The target is a thioredoxin-like fold domain-containing protein from an Anaerolineaceae bacterium.

Target sequence: MDTLTVYIADDCWSCAETQRILEDVVPQFPNLLLNLVNTAEQPLPENVFAVPTYLLNGKIISLGNPTREALEKRLASIAAK

Starting antibody Fv, numbered sequentially along each chain: VH: EVQLVESGGGLVQPGGSLRLSCAASEFIISKYMMSWVRQAPGKGLEWVSVINSDGKISYADSVKGRFTISRDSSKNTLYLQMNSLRAEDTAVYYCARFSLDKGVFYWGQGTLVTVSS VL: DIQMTQPPSPLFASVGDRVTITCRASQSVVEELAWYQQKPGKAPKLLIYKASNLHSGVPSRFSGSGSETEFTLTISSLQPDDFATYYCQQIIQPPWTFGQGTKVEIK

Backbone model:
Amino acid sequence: MDTLTVYIADDCWSCAETQRILEDVVPQFPNLLLNLVNTAEQPLPENVFAVPTYLLNGKIISLGNPTREALEKRLASIAAK
Amino acid sequence: EVQLVESGGGLVQPGGSLRLSCAASEFIISKYMMSWVRQAPGKGLEWVSVINSDGKISYADSVKGRFTISRDSSKNTLYLQMNSLRAEDTAVYYCARFSLDKGVFYWGQGTLVTVSS
Amino acid sequence: DIQMTQPPSPLFASVGDRVTITCRASQSVVEELAWYQQKPGKAPKLLIYKASNLHSGVPSRFSGSGSETEFTLTISSLQPDDFATYYCQQIIQPPWTFGQGTKVEIK
Repeated sequence: MDTLTVYIADDCWSCAETQRILEDVVPQFPNLLLNLVNTAEQPLPENVFAVPTYLLNGKIISLGNPTREALEKRLASIAAK
Repeated sequence: EVQLVESGGGLVQPGGSLRLSCAASEFIISKYMMSWVRQAPGKGLEWVSVINSDGKISYADSVKGRFTISRDSSKNTLYLQMNSLRAEDTAVYYCARFSLDKGVFYWGQGTLVTVSS
Repeated sequence: DIQMTQPPSPLFASVGDRVTITCRASQSVVEELAWYQQKPGKAPKLLIYKASNLHSGVPSRFSGSGSETEFTLTISSLQPDDFATYYCQQIIQPPWTFGQGTKVEIK
């Protein structure tokens, strides 16, 4: 079971687009667990300095929002297993 | 158009101190991840330090304990306080802003720091 | 730390040549890689972001490819303005390290 973790914040211009990207992409991958984390509730991990930041199975895959195509391609490559 | 203007460079003796400034226009620096990058004469680029919008800070090992990154939101200015300077700190220092849209840093024009007896 | 390796400088080329510059990462940086052009006495200028996306105003003869650990900057037909030093940088995590640079010089 793969996990996509995305860090966001309340005062984050790009995070509205983050939610739209996730709404468009995540439903295509029914075995993917989405963990959307607001930094008001939990601090950023040691190696993360920006929001939004996307981690797949604990590894950073994007600093800022990826394109929908890039995210879909990355998730599809994992799901094919 | 985003503009970053570095200043405060100059000639300083080893062991001395210098404070670099980076004035930002067309954006509010406290809302962005900001960084210092340096380039020694004839050499490649080296990341120095970062401060993010929440105030989280990191330094390259080569400067940790000697350099301090900070900002002043009222002046829209990023700072690098450099203490215990060494000859190997001689470089052009660039201020950089991270662009989350593209996942990349945009750069100022740089200010030269020369550490020499 | 993630080490970024570029081929030794200089790389000699003539106007009209197809020029390729490689960049290798010591571990995966996914597609979080930028390419910069630098001319003497100037700050670096962004060419390519996220491995393959052309920055606004950059001529279409520049292109980027690759992912994970192996990346390529290509100039399809070298122009006089393209003699410069080219750096790659990984943007996945701090320290945001650079390659040592590849200088393209006139043959």

All structures here are computed, so every effect on binding is a prediction rather than a measurement.

## VH Ile57Lys

The VH Ile57Lys mutant ranks about level with the starting design, which remains the parent sequence. Isoleucine at this CDR-H2 position only grazes target Phe49, and lysine does the same. The side chain probably contributes too little for the added charge to matter.

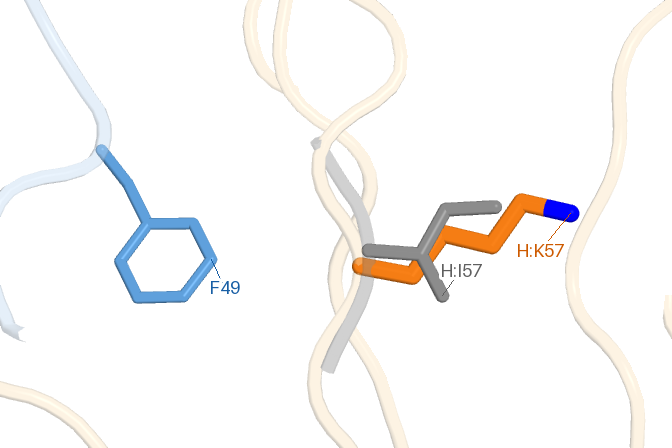
VH Ile57Lys beside target Phe49, with the old side chain in gray, the new one in orange and the target in blue. Dashes in these pictures mark polar contacts in a single prediction; the discussion ignores those that don't recur across predictions.

## VL Val30Glu

VL Val30Glu, in CDR-L1, leaves the ranking essentially unchanged and is not kept. Like valine, glutamate rests against target Ile61 and Arg74, and it adds a salt bridge to the arginine. However, framework residue VL Glu68 loses its own bridge to that arginine. Target Leu63 also trades contact with VH Phe98 for contact with VL Glu32, and VH Lys56 loses its hydrogen bond to the backbone of target Glu46. The gains and losses appear to cancel.

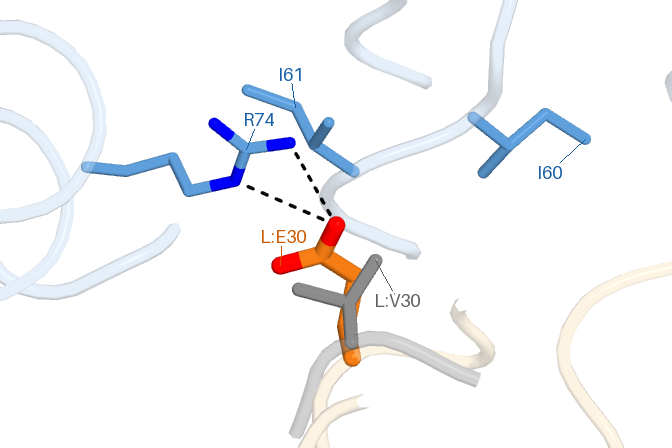
VL Val30Glu with target Ile60, Ile61 and Arg74.

## VL Ile92Tyr

With VL Ile92Tyr, the modelled interface deteriorates sharply. In the parent sequence, this CDR-L3 isoleucine makes hydrophobic contact with Ile60 and Ile61 on a target strand. The mutant cannot be placed reliably on the target, so its contacts are unknown. One plausible reading is that the long, rigid aromatic side chain does not fit a space suited to an aliphatic one.

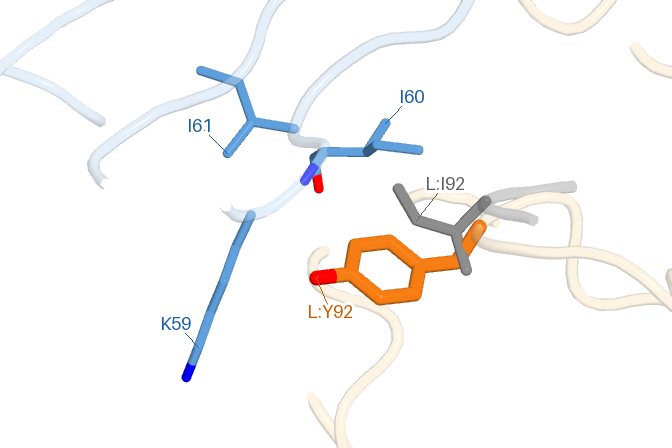
VL Ile92Tyr laid onto the pose of the parent sequence, with target Lys59, Ile60 and Ile61.

## VH Asn52Met

The CDR-H2 mutant VH Asn52Met ranks far worse than the parent sequence. Asparagine both lies against target Phe49 and forms a hydrogen bond to its backbone, whereas the methionine mutant has no dependable predicted arrangement. Methionine is longer and lacks the amide, so it probably forfeits the bond and may also crowd the target loop.

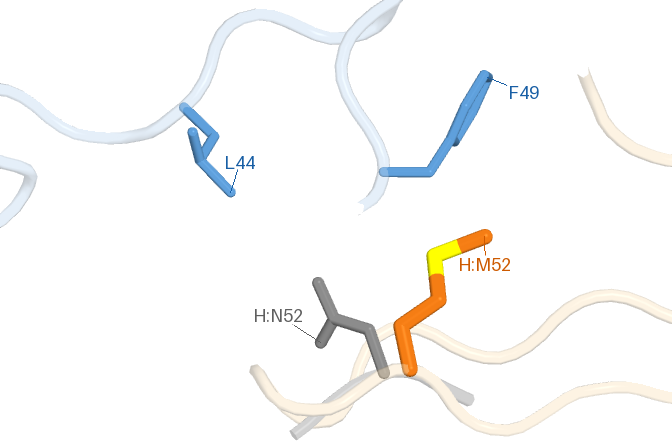
VH Asn52Met with target Leu44 and Phe49.

## VL Pro94Asp

VL Pro94Asp causes a large deterioration in the modelled interface. The CDR-L3 proline is one of several residues gathered around target Phe49, and with aspartate the antibody's position becomes uncertain. A carboxylate is likely a poor neighbour for the nonpolar ring, and removing proline may also loosen the CDR.

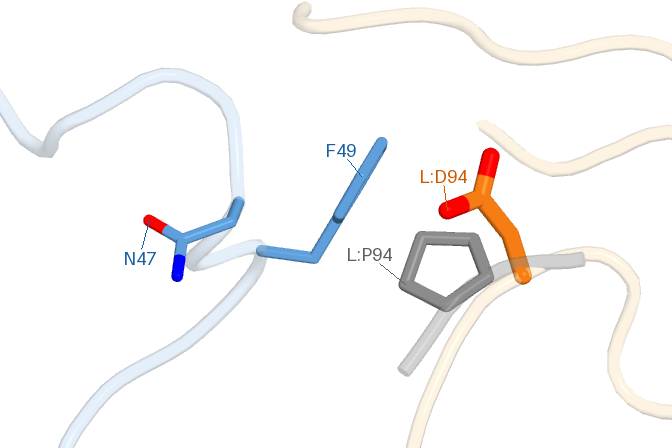
VL Pro94Asp with target Asn47 and Phe49.

## VL Ile92Val

The ranking holds steady for VL Ile92Val, and the parent sequence is retained. Valine, shorter by one carbon, preserves the contact with target Ile60 but gives up the one with Ile61. This suggests that the Ile61 contact is dispensable at this position.

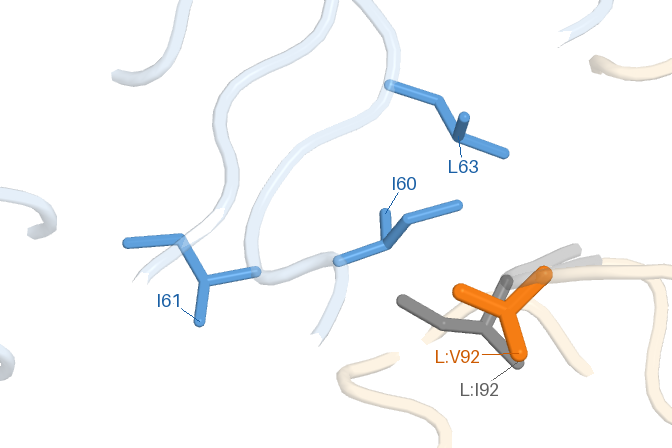
VL Ile92Val with target Ile60, Ile61 and Leu63.

## VL Ile91Val

The VL Ile91Val mutant ranks better and becomes the parent sequence. Both side chains at this CDR-L3 position only brush target Leu63, so direct contact does not explain the gain. Elsewhere, VH Leu100 comes to rest against target Leu63 and VL Gln93 gains a hydrogen bond to target Asn47, while VL Ile92 loses contact with target Ile61. The smaller residue may allow the surrounding loops to settle more favorably.

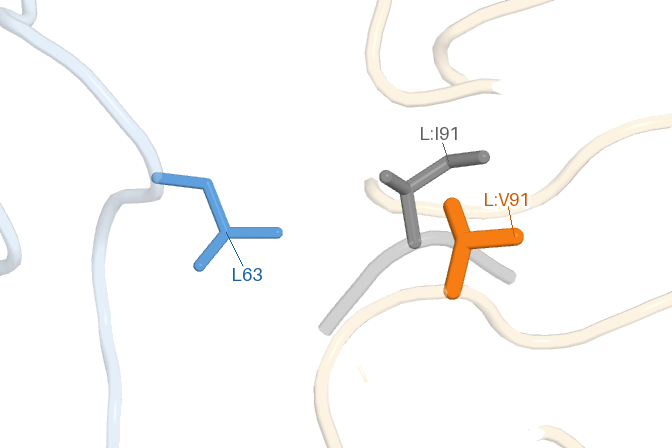
VL Ile91Val beside target Leu63.

## VH Ile57Thr

VH Ile57Thr ranks about the same as the new parent sequence and is not carried forward. Threonine, like isoleucine, lies at the fringe of target Phe49. The hydrogen bond between VL Gln93 and target Asn47 disappears without evident cost, which argues against that bond alone explaining the benefit of VL Val91.

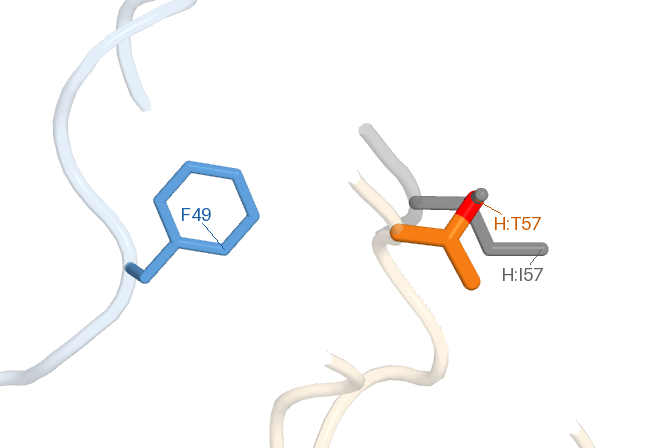
VH Ile57Thr beside target Phe49.

## VH Ile57Met

The modelled interface neither improves nor deteriorates appreciably with VH Ile57Met, so isoleucine stays. Despite its greater reach and flexibility, methionine makes the same marginal contact with target Phe49.

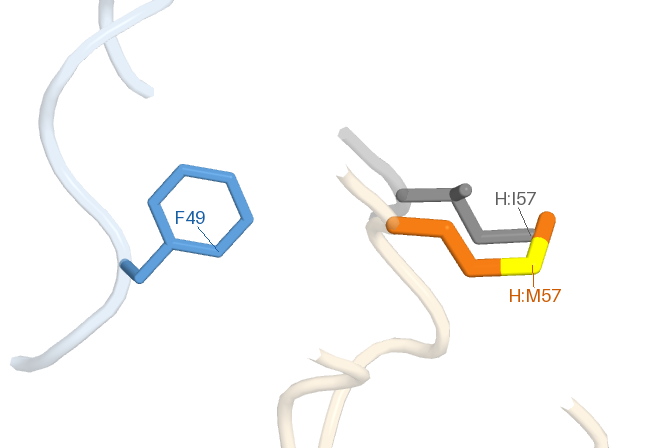
VH Ile57Met beside target Phe49.

## VH Phe98Tyr

VH Phe98Tyr, in CDR-H3, ranks worse and is set aside. In the current parent sequence the phenylalanine only skims target Leu63, as does the tyrosine, so the contacts leave the decline unexplained. The added hydroxyl might be poorly accommodated within the antibody itself.

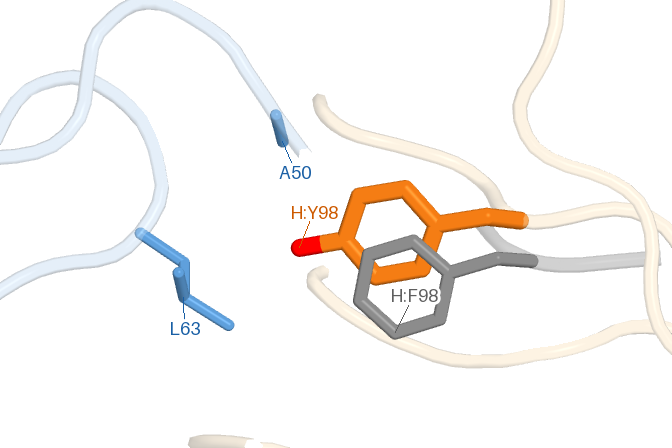
VH Phe98Tyr with target Ala50 and Leu63.

## VH Lys56Met

The modelled interface deteriorates greatly with VH Lys56Met. This CDR-H2 lysine forms hydrogen bonds to the backbone of target Pro45, Glu46 and Val48 while lying along Glu46 and Phe49. Methionine keeps that packing and extends it to target Leu44, but makes none of the bonds. The bond from VL Gln93 to target Asn47 is also lost. Exposed backbone carbonyls are good partners for an ammonium group, and extra nonpolar contact apparently cannot compensate for leaving them without a donor.

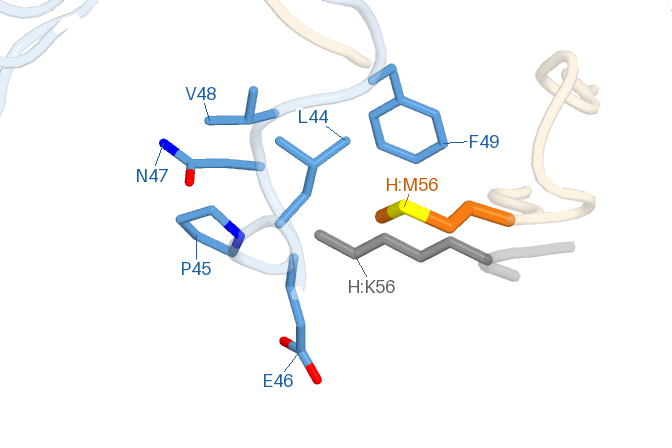
VH Lys56Met with the target segment from Leu44 to Phe49.

## VL Glu32Tyr

VL Glu32Tyr ranks far better and joins VL Ile91Val in the parent sequence. The original CDR-L1 glutamate sits against target Leu63, pairing a charged side chain with a hydrophobic one. Tyrosine covers both Ser62 and Leu63 of the target and forms a hydrogen bond to the Leu63 backbone. It probably suits this strand because it offers a ring for the nonpolar surface together with a polar group for the main chain. Removing the charge may also help.

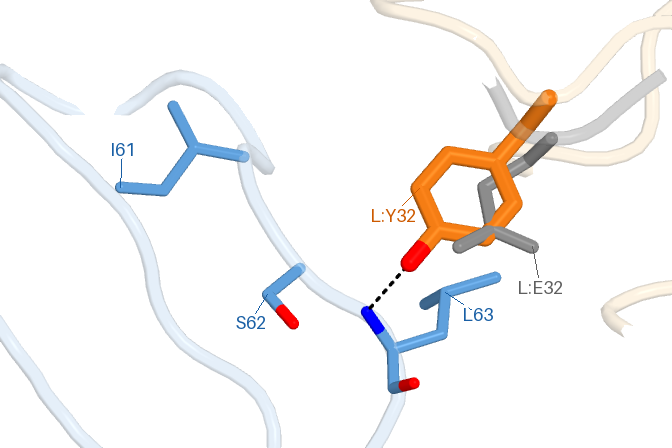
VL Glu32Tyr with target Ile61, Ser62 and Leu63.

## VH Ile57Thr with VL Tyr32

Repeated in the updated parent sequence, VH Ile57Thr again makes no real difference to the ranking and is not adopted. Both residues have only a glancing contact with target Phe49, so the change in VL does not seem to give this position a larger role.

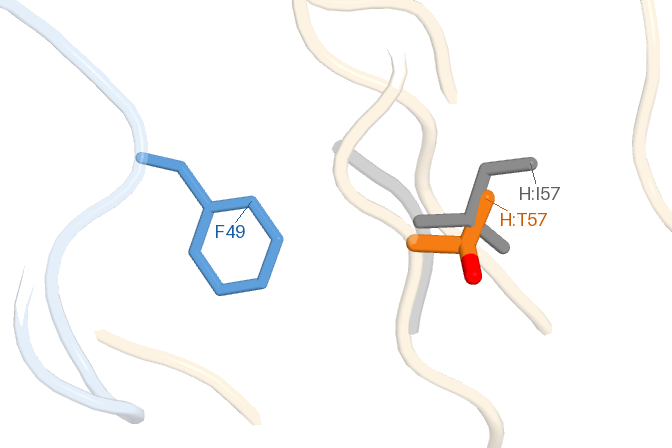
VH Ile57Thr next to target Phe49.

## VL Ile92Leu

The VL Ile92Leu mutant ranks on a par with the parent sequence, which stays in place. Leucine meets target Ile60 just as isoleucine does. Together with the valine result, this implies that aliphatic contact matters more here than the exact branching.

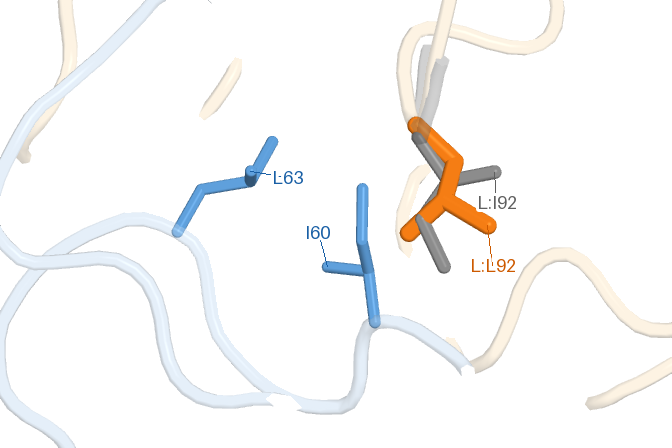
VL Ile92Leu with target Ile60 and Leu63.

## VL Gln27Tyr

Introducing VL Gln27Tyr into CDR-L1 has little effect on the ranking, and glutamine is retained. Glutamine scarcely reaches target Lys59, whereas tyrosine lies against it. The new contact may be worth little because lysine side chains tend to be flexible and exposed to solvent.

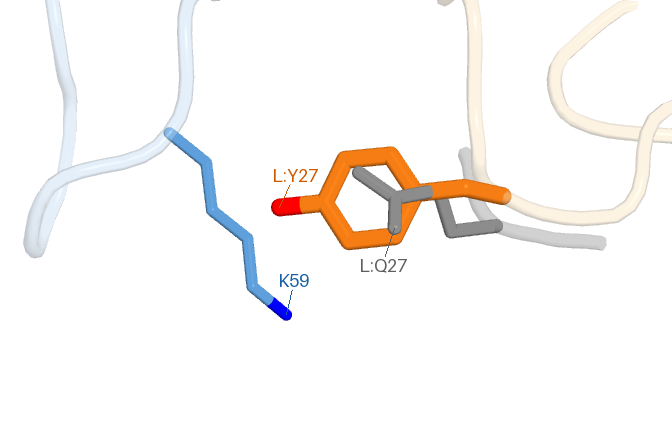
VL Gln27Tyr beside target Lys59.

## VL Ile92Gly

VL Ile92Gly ranks far worse than the parent sequence. The packing of isoleucine against target Ile60 gives way to faint contacts with Ile60 and Leu63, and neighbouring VL Gln93 no longer rests on target Asn47. Glycine removes the hydrophobic side chain and may also make CDR-L3 more flexible. The position thus appears to have a size window that admits valine, isoleucine and leucine but excludes glycine and tyrosine.

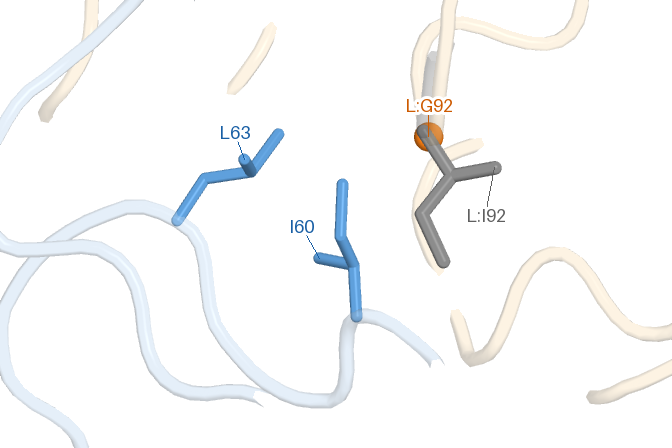
VL Ile92Gly with target Ile60 and Leu63.

## VL Gln27Trp

No appreciable change in ranking follows VL Gln27Trp, and the mutation is not kept. Glutamine has a slight contact with target Lys59, while tryptophan finds no consistent partner on the target. Since neither gaining nor losing this contact matters, the position is probably peripheral.

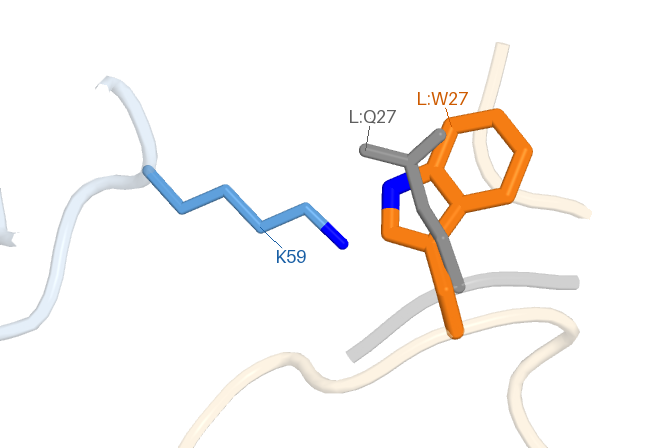
VL Gln27Trp beside target Lys59.

## The resulting design

The best design carries VL Ile91Val and VL Glu32Tyr. It ranks far better than the starting design, and its interface is predicted with confidence.

Final sequence: VH: EVQLVESGGGLVQPGGSLRLSCAASEFIISKYMMSWVRQAPGKGLEWVSVINSDGKISYADSVKGRFTISRDSSKNTLYLQMNSLRAEDTAVYYCARFSLDKGVFYWGQGTLVTVSS VL: DIQMTQPPSPLFASVGDRVTITCRASQSVVEYLAWYQQKPGKAPKLLIYKASNLHSGVPSRFSGSGSETEFTLTISSLQPDDFATYYCQQVIQPPWTFGQGTKVEIK

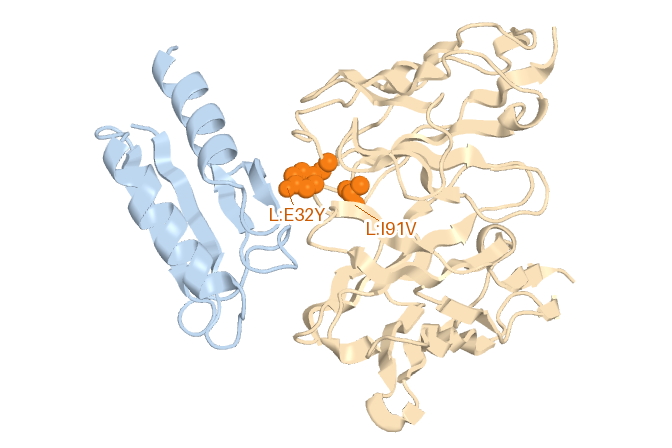
The final complex, with the target in pale blue, the antibody in pale orange and the mutated side chains, VL Tyr32 and VL Val91, as orange spheres.

## What the target asks of a binder

The predictions favor a binder that engages two parts of the target. The first is the loop from Pro45 to Phe49. Target Phe49 is surrounded by VH Met33, Val50, Asn52, Lys56 and Ser58 and by VL Pro94 and Trp96, while the loop's backbone takes hydrogen bonds from VH Asn52 and Lys56. The preferred residues are a short amide at VH 52, a long, positively charged donor at VH 56 and proline at VL 94.

The second is the target strand from Ile60 to Leu63. Here the predictions favor tyrosine at VL 32, which combines packing with a backbone hydrogen bond, and a medium-sized aliphatic residue at VL 92 against target Ile60. Near target Leu63, valine is preferred to isoleucine at VL 91 and phenylalanine to tyrosine at VH 98, probably for indirect reasons. VH Leu100 covers target Leu63 and Gly64, and VL Glu68 forms a salt bridge with Arg74 on a target helix, although neither is tested by mutation.

VH 57, VL 27 and VL 30 tolerate the substitutions tried but gain nothing from them. The changes predicted to harm binding most, and so the ones to avoid, are exchanging the hydrogen-bonding residues at VH 52 or VH 56 for a nonpolar one such as methionine, placing aspartate at VL 94, and either removing the side chain at VL 92 or enlarging it to tyrosine.